Side-chain replacements in a minibinder against a Planctomycetota transmembrane protein

The target, a transmembrane protein from Planctomycetota or possibly one domain of it: MTSKKLTLADLENNEPLPEILEAEWAKDQVLQLFADLSEGADVQHVQMKSTATDATVSLAEAASAFAADEAQAIQVRYVFENEMWCDTIMPGNPTTKIIRNRLPTG

The starting binder, 85 residues long: NKSLKERAIEALRRLKERLKEMFERAKKRPFRSKGFKRRISVVLPLGENEEKEYEGEFEYYGEEYDDEIEKFVDNMIKFVEEKLN

Backbone model:
């Protein structure tokens, strides 16, 4: 996923700055993320791709599948402090890549 | 009646302040924001067939983020000062 490249016109028009965050985390850090989302965010939707399915699941189901190395990708959409966010979790070896971005409201 | 050069420098100075504000807002992000990076790309069209791309990558919660933002934007301002008339 490539971020938008800002032009001079974009800067003059105060176009929103790209707010894509990236991390590469160990498995334990990702498991803690699931716990943090469960405790502190208003989770709206969880999509999980696995070998057999690409389906809506609960956050707990996604966390369990991630722990068991059964998930190929997980997206969590949630609200925190009146803003909507999406965390995209892409398990790998040795680390898991996470992309976090703000979603438009409305 | 501002020149392209003047407009570009003003826009880049505003970008610097916007980046600093965005970084400060990141401290209010959902938990576990520490360890994330933000990537910003800017393309400066200096002629009809000439452009230059700048990419900045910024870590949160570092004492060095102000320096990184300053260097990123100041490099672009310097380029504009040297290349635009």
């Amino acid at each position: 996923m490539t971020s938008k490249k800002l032009t001079l016109a974009d800067l003059e028009n105060n176009e929103p700055l790209p707010e894509i965050l990236e991390a590469e985390w160990a498995k334990d850090q990702v498991l803690q993320l699931f716990a943090d989302l469960s405790e502190g965010a208003d989770v709206q939707h969880v999509q999980m791709k696995s070998t057999a399915t690409d389906a809506t699941v609960s956050l707990a189901e996604a966390a369990s599948a991630f722990a068991a190395d059964e998930a190929q990708a997980i997206q969590v959409r949630y609200v925190f402090e009146n803003e909507m966010w999406c965390d995209t979790i892409m398990p790998g070896n040795p680390t898991t890549k996470i992309i976090r971005n703000r979603l438009p409201t409305g | 009646n501002k020149s392209l050069k003047e407009r570009a420098i003003e826009a880049l100075r505003r970008l610097k302040e916007r980046l600093k504000e965005m970084f400060e807002r990141a401290k209010k992000r959902p938990f576990r924001s520490k360890g994330f990076k933000r990537r910003i790309s800017v393309v400066l069209p200096l002629g009809e067939n000439e452009e230059k791309e700048y990419e900045g990558e910024f870590e949160y919660y570092g004492e060095e983020y102000d320096d990184e933002i300053e260097k990123f934007v100041d490099n672009m301002i310097k380029f504009v000062e040297e290349k635009l008339n």

The site has three parts. The binder's first helix lies along target L8, L11, E12 and L17. The loop that follows reaches a largely hydrophobic surface including target L21, W25, L37, F80 and W85. The binder's first strand makes backbone hydrogen bonds with target E22 and L6.

All structures and binding outcomes here are computed predictions, not measurements. Each mutant is compared with its parent, the best design so far, and its replacements are carried forward only if it does better.

The first mutant is L4I+M22W+R29A+K37M. Binder L4 grazes target L8, M22 rests on target L17 and E19, R29 lies against target L21 and W85, and K37 pairs with the backbone of target E22. Introduced into the binder, the replacements give a predicted affinity that is roughly conserved, so the parent stays. The tryptophan adds a hydrogen bond to the target's P18 backbone, while the alanine keeps only target W85. Gains and losses may cancel.

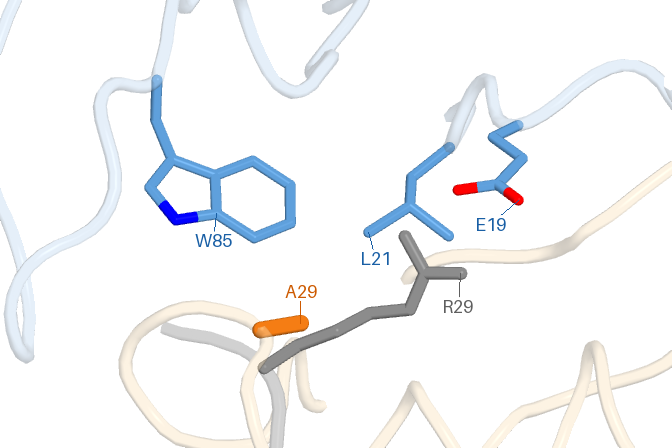
R29A beside target E19, L21 and W85, with the old side chain gray, the new one orange and target residues blue. In every panel, a dashed line is a polar contact in that particular model; the discussion ignores those that don't recur across predictions.

L15V+F31R changes a leucine touching target L11 and L17, and a phenylalanine seated among target D36, L37, G40, A41 and F80. The prediction is a regression from the parent. Valine reaches only target L11, and arginine only target D36, so lost hydrophobic contact at either position is a likely cause.

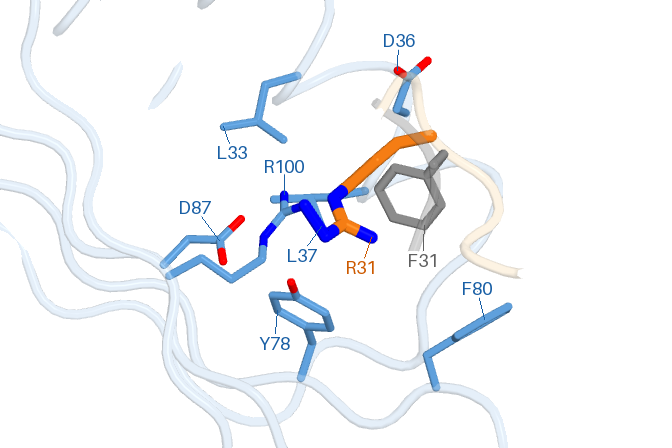
F31R with target D36, L37, Y78 and F80.

Here R38W+S41Y is examined. Binder R38 forms a salt bridge with target E19 and touches target L21, while S41 meets target K5 and the L6 backbone. Predicted binding is greatly enhanced, and this mutant becomes the parent. The tryptophan covers target P18 and L21 and hydrogen-bonds to the P18 backbone, while the tyrosine keeps the serine's contacts. A broad ring may suit this nonpolar patch better than arginine, though neither replacement is tested alone.

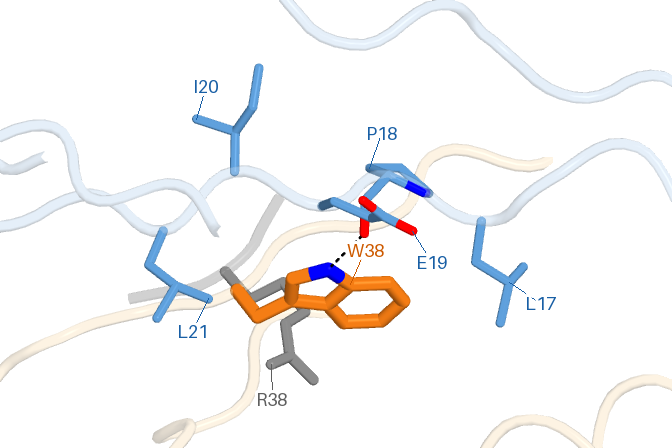
R38W with target P18, E19 and L21.

In A11S+R14L+R32I+P45K, the old A11 touches target L11 and E12, R14 bonds to the target's L11 backbone, R32 pairs with target D36, and P45 has no lasting contact. Predicted binding improves, and all four replacements join the parent. The isoleucine settles on target F80 and W85, with a backbone hydrogen bond to target R100. The serine retains target L11, and the other two contact little or nothing. Covering the aromatic pair plausibly helps, but the credit cannot be divided.

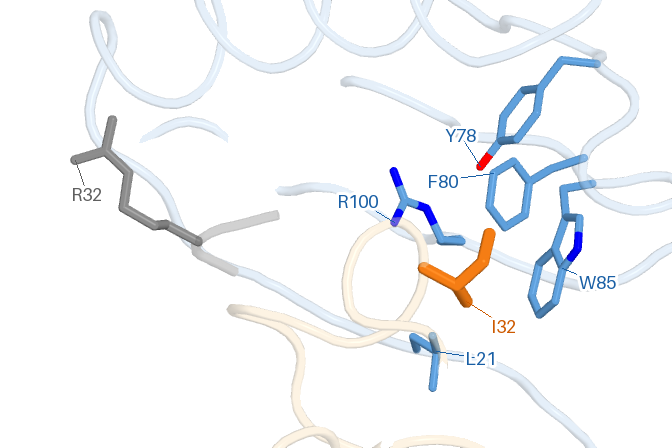
R32I with target F80, W85 and R100, the old binder overlaid on the new pose.

R7A+R29L removes two arginines: R7 forms a salt bridge with target E12, and R29, in this parent, with target E81 and E83. The pair leaves the binder much weaker in prediction. Alanine only brushes target E12, leucine moves onto target W85, and binder I32 loses its contacts. The lost charge pairs probably matter; R29 had none when it was replaced in the first mutant.

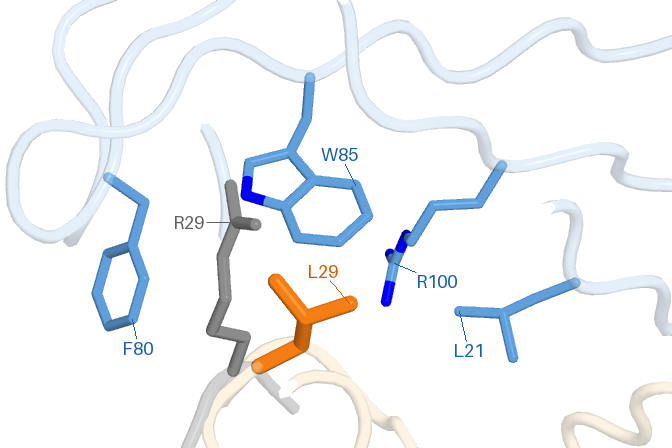
R29L with target F80, W85 and R100, the old binder overlaid on the new pose.

L15H+L19K+K34S+K37T alters L15, which rests on target L11 and L17; L19 and K34, which graze target L17 and W25 respectively; and K37, the backbone partner of target E22. Were the binder to take these on, a large loss of binding would be expected. The pose shifts, with histidine bonding to the target's E15 backbone and the new lysine pairing with target E19. These polar gains apparently cannot offset a disturbed helix, in which binder A8 and R18 lose contacts.

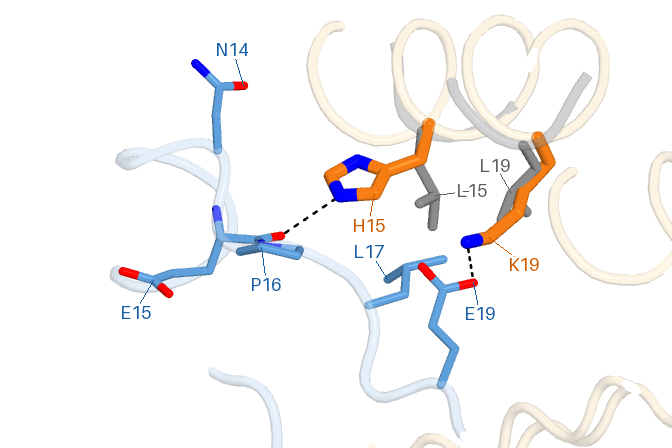
L15H+L19K with target E15, L17 and E19, the old binder overlaid on the new pose.

R25N+I32R+Y41S+G56A changes the partner of target E83 (R25), the cover of target F80 and W85 (I32), a ring on target S3 and K5 (Y41), and a glycine outside the interface. Together they give a compromised predicted affinity. Binder positions 25 and 32 lose steady contact, and serine does not reach target S3. This fits a useful role for I32 or Y41 without isolating either.

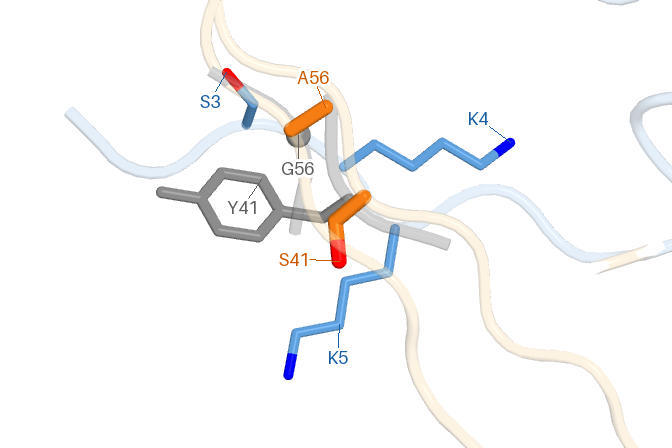
Y41S+G56A with target S3, K4 and K5.

R7H+V42N replaces the arginine paired with target E12 and a valine that skims target L6 and L11. The computed result is a steep regression from the parent. No reliable pose emerges, so contacts cannot explain it. Histidine is short and mostly uncharged, and asparagine might destabilize the binder's strand.

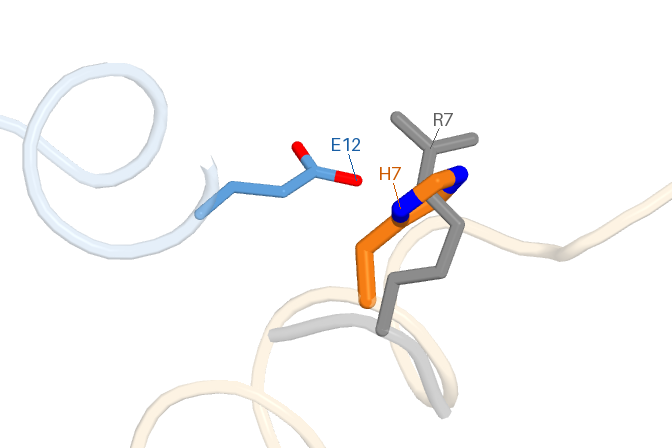
R7H with target E12, the mutant overlaid on the parent's pose.

Here R7P+L15K+F31R+G35S is examined. The old residues engage, in order, target E12, the L11 and L17 pair, the pocket around L37, and W25. Predicted binding is sharply diminished, and the binder cannot be placed with confidence. Proline in a helix, charges at two hydrophobic positions and the loss of a flexible glycine are all plausible causes.

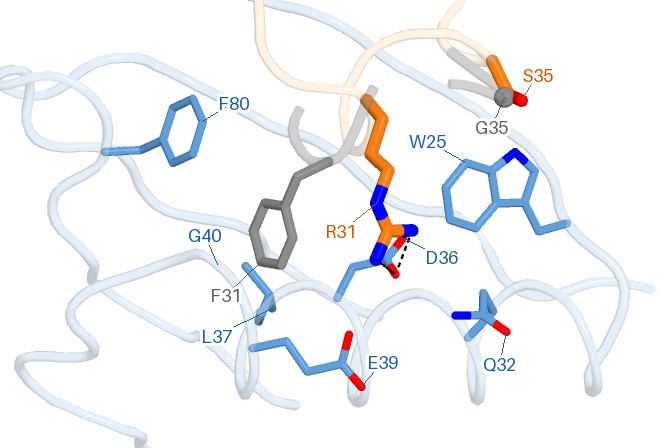
F31R+G35S with target W25, D36, L37 and F80.

In L12Y+I40L+V43L+L46A, binder L12 and L46 lightly touch target L11 and L8 respectively, I40 rests on target L6, and V43 on target K5. Predicted binding deteriorates greatly. The tyrosine meets target L11, L40 adds target P18, and L43 trades target K5 for T7, while binder R25 loses its salt bridge. These contacts hardly explain so large a drop; removing two beta-branched residues, which favor strands, may contribute.

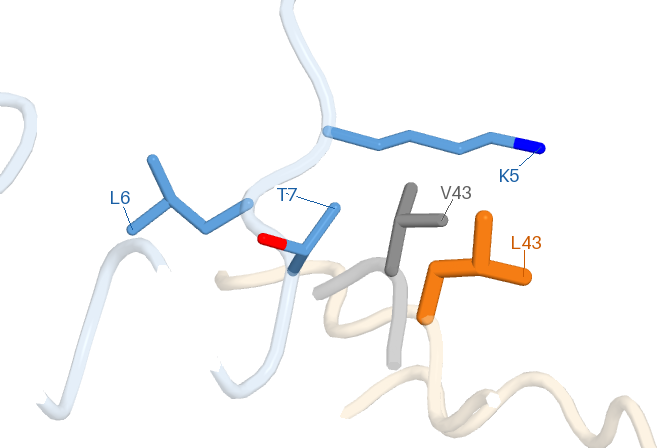
V43L with target K5, L6 and T7.

R25K+R29M changes both arginines that face the target's acidic E81 and E83. It leaves a binder predicted to be weaker. Lysine finds no stable partner, and methionine lies on target W85 and R100. Nonpolar contact seems a poor exchange for the salt bridges, and positive charge alone does not preserve the one at position 25.

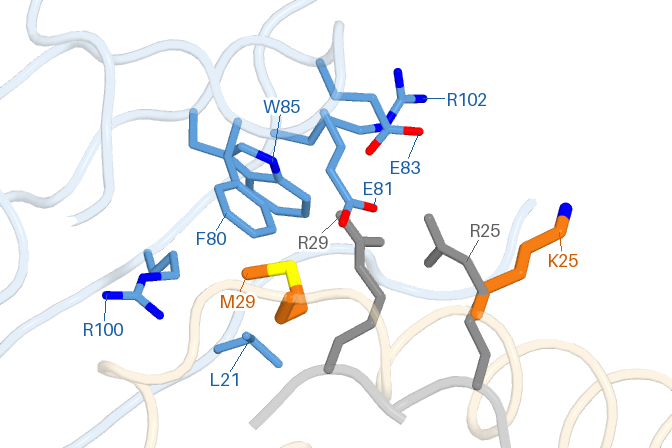
R25K+R29M with target E81, E83, W85 and R100.

R29N+V42I replaces the arginine bridging target E81 and E83, and the valine near target L6 and L11. Were the binder to adopt both, the modelled result would be a loss of binding. Asparagine hydrogen-bonds to target Y78 and touches target W85 and R100, but the salt bridges from binder positions 29 and 25 disappear, which probably costs more.

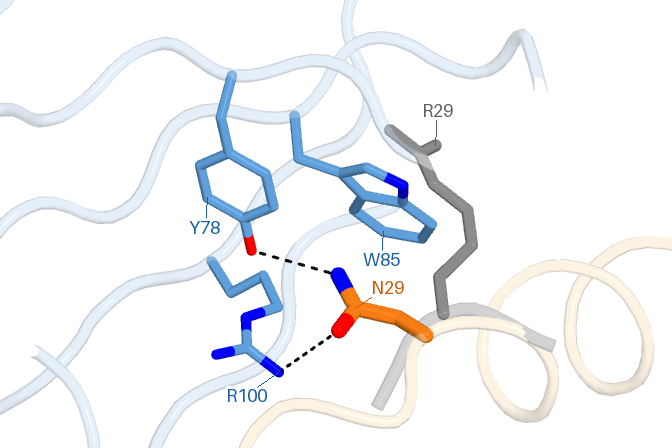
R29N with target Y78, W85 and R100, the old binder overlaid on the new pose.

L15Q+Y41R alters the leucine on target L11 and L17 and the tyrosine on target S3 and K5. Introduced together, they severely compromise predicted affinity. Glutamine bonds to the target backbone at E15 and L17 but leaves L11, and the backbone pairing of binder position 41 slips from target L6 to K4. Both helix and strand appear to sit less well.

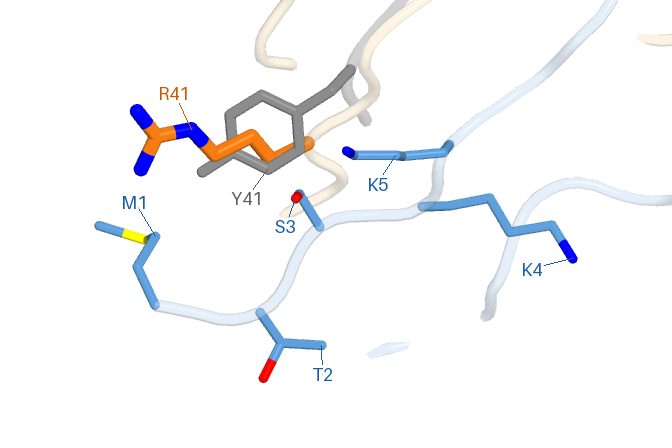
Y41R with target S3, K4 and K5.

In R18Y+K34R+V43I+L46W, binder R18 hydrogen-bonds to target N14 and the E15 backbone, V43 meets target K5 and L6, and K34 and L46 skim target W25 and L8 respectively. The prediction is a large regression. Tyrosine bonds to the target's L17 backbone instead, and binder L15 loses its contact with that residue. The other three positions change little at the interface, which casts suspicion on R18Y without proving it responsible.

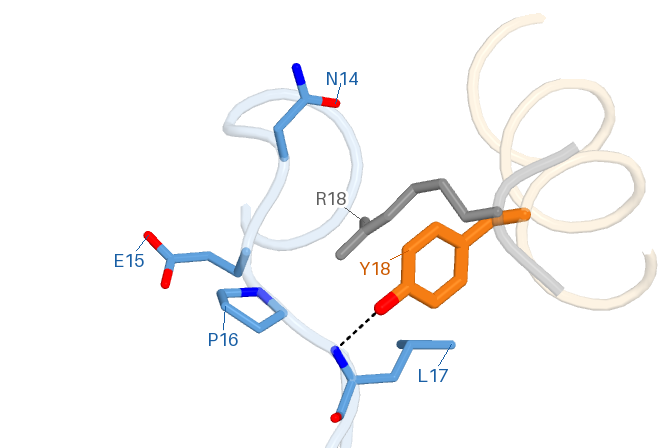
R18Y with target N14, E15, P16 and L17.

Here L14N+R25F is examined. Binder L14 scarcely reaches target N14, and R25 pairs with target E83. Modelled binding is greatly diminished. The asparagine gains a hydrogen bond to target N14, but the phenylalanine only grazes target E81, and binder F31 loses some contacts. A nonpolar ring cannot answer the acidic patch, and the neighboring loop may loosen as a result.

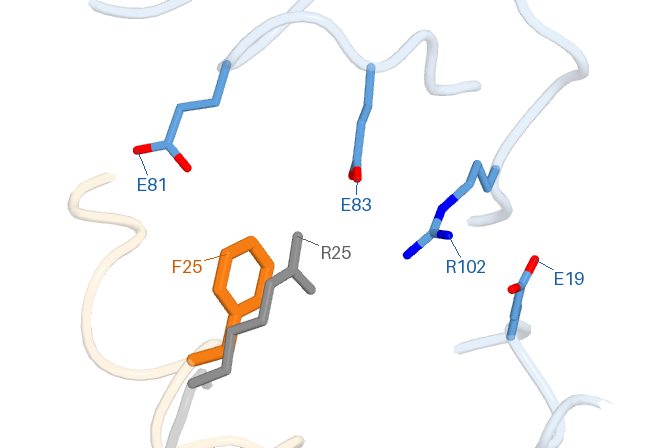
R25F with target E19, E81, E83 and R102.

L14F+R18P+F36M+Y41E changes the peripheral L14, the R18 bonded to target N14 and E15, the Y41 on target S3 and K5, and F36, which nests among target L21, E22, A23, W25, I98 and R100. Predicted binding deteriorates sharply. Proline forfeits the arginine's hydrogen bonds, methionine misses target I98, glutamate misses target S3, and the new phenylalanine finds no partner. Proline may also distort the helix.

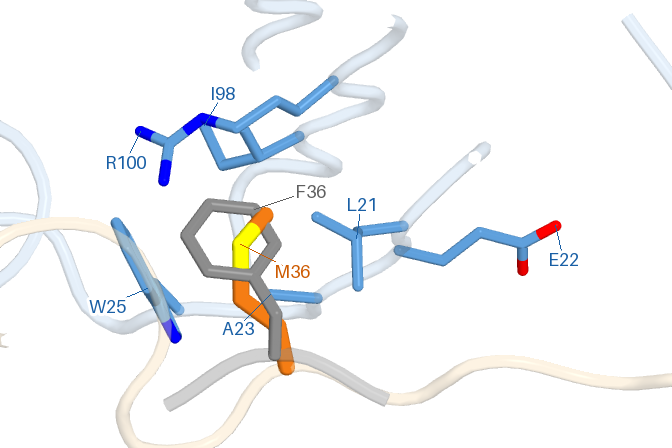
F36M with target L21, W25, I98 and R100.

F36H+K37A replaces that same nested phenylalanine and the lysine whose backbone pairs with target E22. The binder is left far weaker in prediction. Alanine preserves the backbone bond, whereas histidine, like methionine, loses target I98. The pocket probably needs a large nonpolar ring, although a contribution from K37A cannot be excluded.

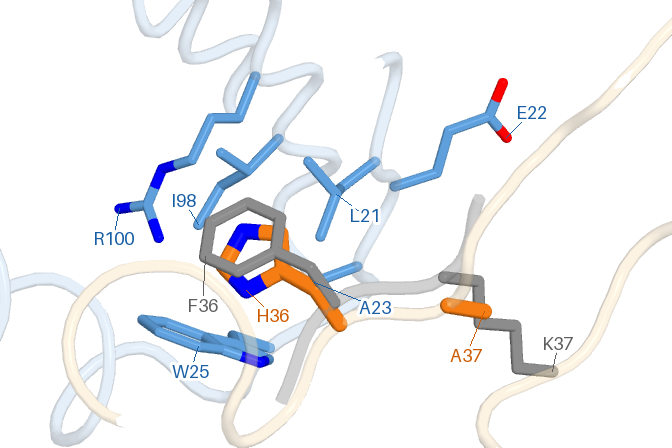
F36H+K37A with target L21, E22, W25 and I98.

In R7L+F31Y+I40V+L44I, the old residues contact, in order, target E12, the pocket around L37, L6 and L8. Were the binder to take on all four, a loss of binding would be expected. Only position 44 keeps its packing, and the tyrosine merely brushes target F80. The pocket may have no room for a hydroxyl, though the lost salt bridge to target E12 could also be responsible.

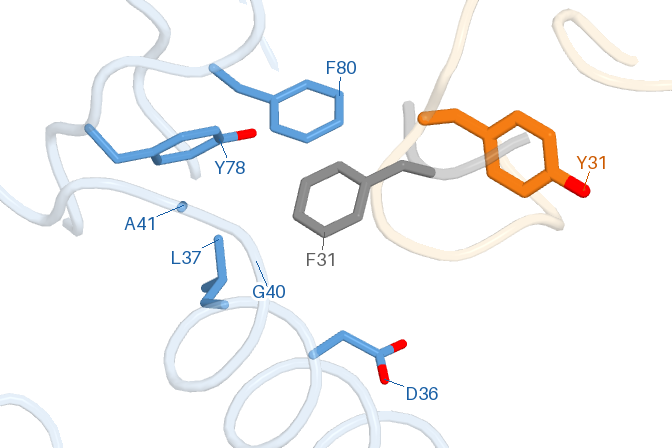
F31Y with target D36, L37, G40, A41 and F80.

L15K+R18D+F36V+L46I changes the leucine on target L11 and L17, the arginine on target N14 and E15, the ring beside target W25 and I98, and a leucine near target L8. Predicted affinity is severely compromised, and no dependable pose is found. Presumably lysine suits the hydrophobic patch poorly, aspartate is repelled by the acidic surroundings, and valine underfills the pocket.

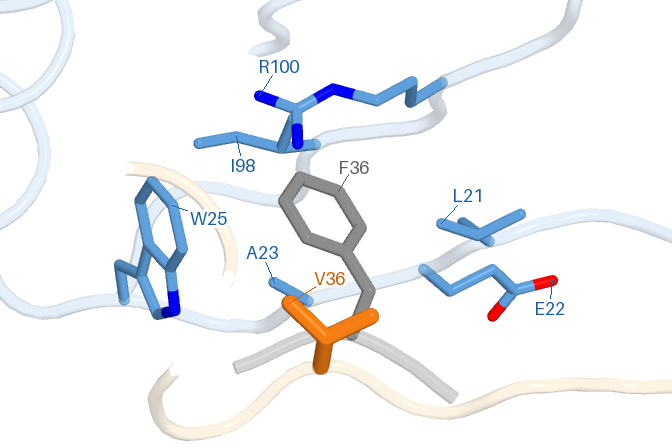
F36V with target L21, W25, I98 and R100.

The best design is A11S+R14L+R32I+R38W+S41Y+P45K, with a confidently modelled interface and far better predicted binding than the start: NKSLKERAIESLRLLKERLKEMFERAKKRPFISKGFKWRIYVVLKLGENEEKEYEGEFEYYGEEYDDEIEKFVDNMIKFVEEKLN

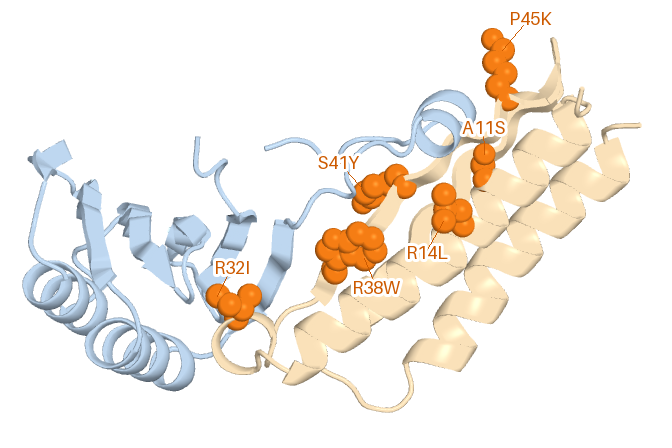
The final complex, with the target pale blue, the binder pale orange and side chains that differ from the start as orange spheres.

Because every mutant combines replacements, the preferences at single positions remain inferences. The predictions favor a hydrophobic binder loop, with F31 in the pocket by target L37, I32 over target F80 and W85, and F36 reaching target I98. Along the strand they favor aromatic W38 and Y41, beta-branched residues at 40, 42 and 43, and intact backbone pairing with target L6 and E22. On the helix they favor L15 against target L11 and L17. Arginines supply the polar anchors: R7 for target E12, R18 for target N14 and the E15 backbone, and R25 and R29 for the patch at target E81 and E83.

The predictions disfavor polar or smaller side chains at binder positions 15, 31 and 36, proline within the helix, and giving up the anchoring arginines. A new hydrogen bond seems rarely to repay the loss of established packing or a salt bridge.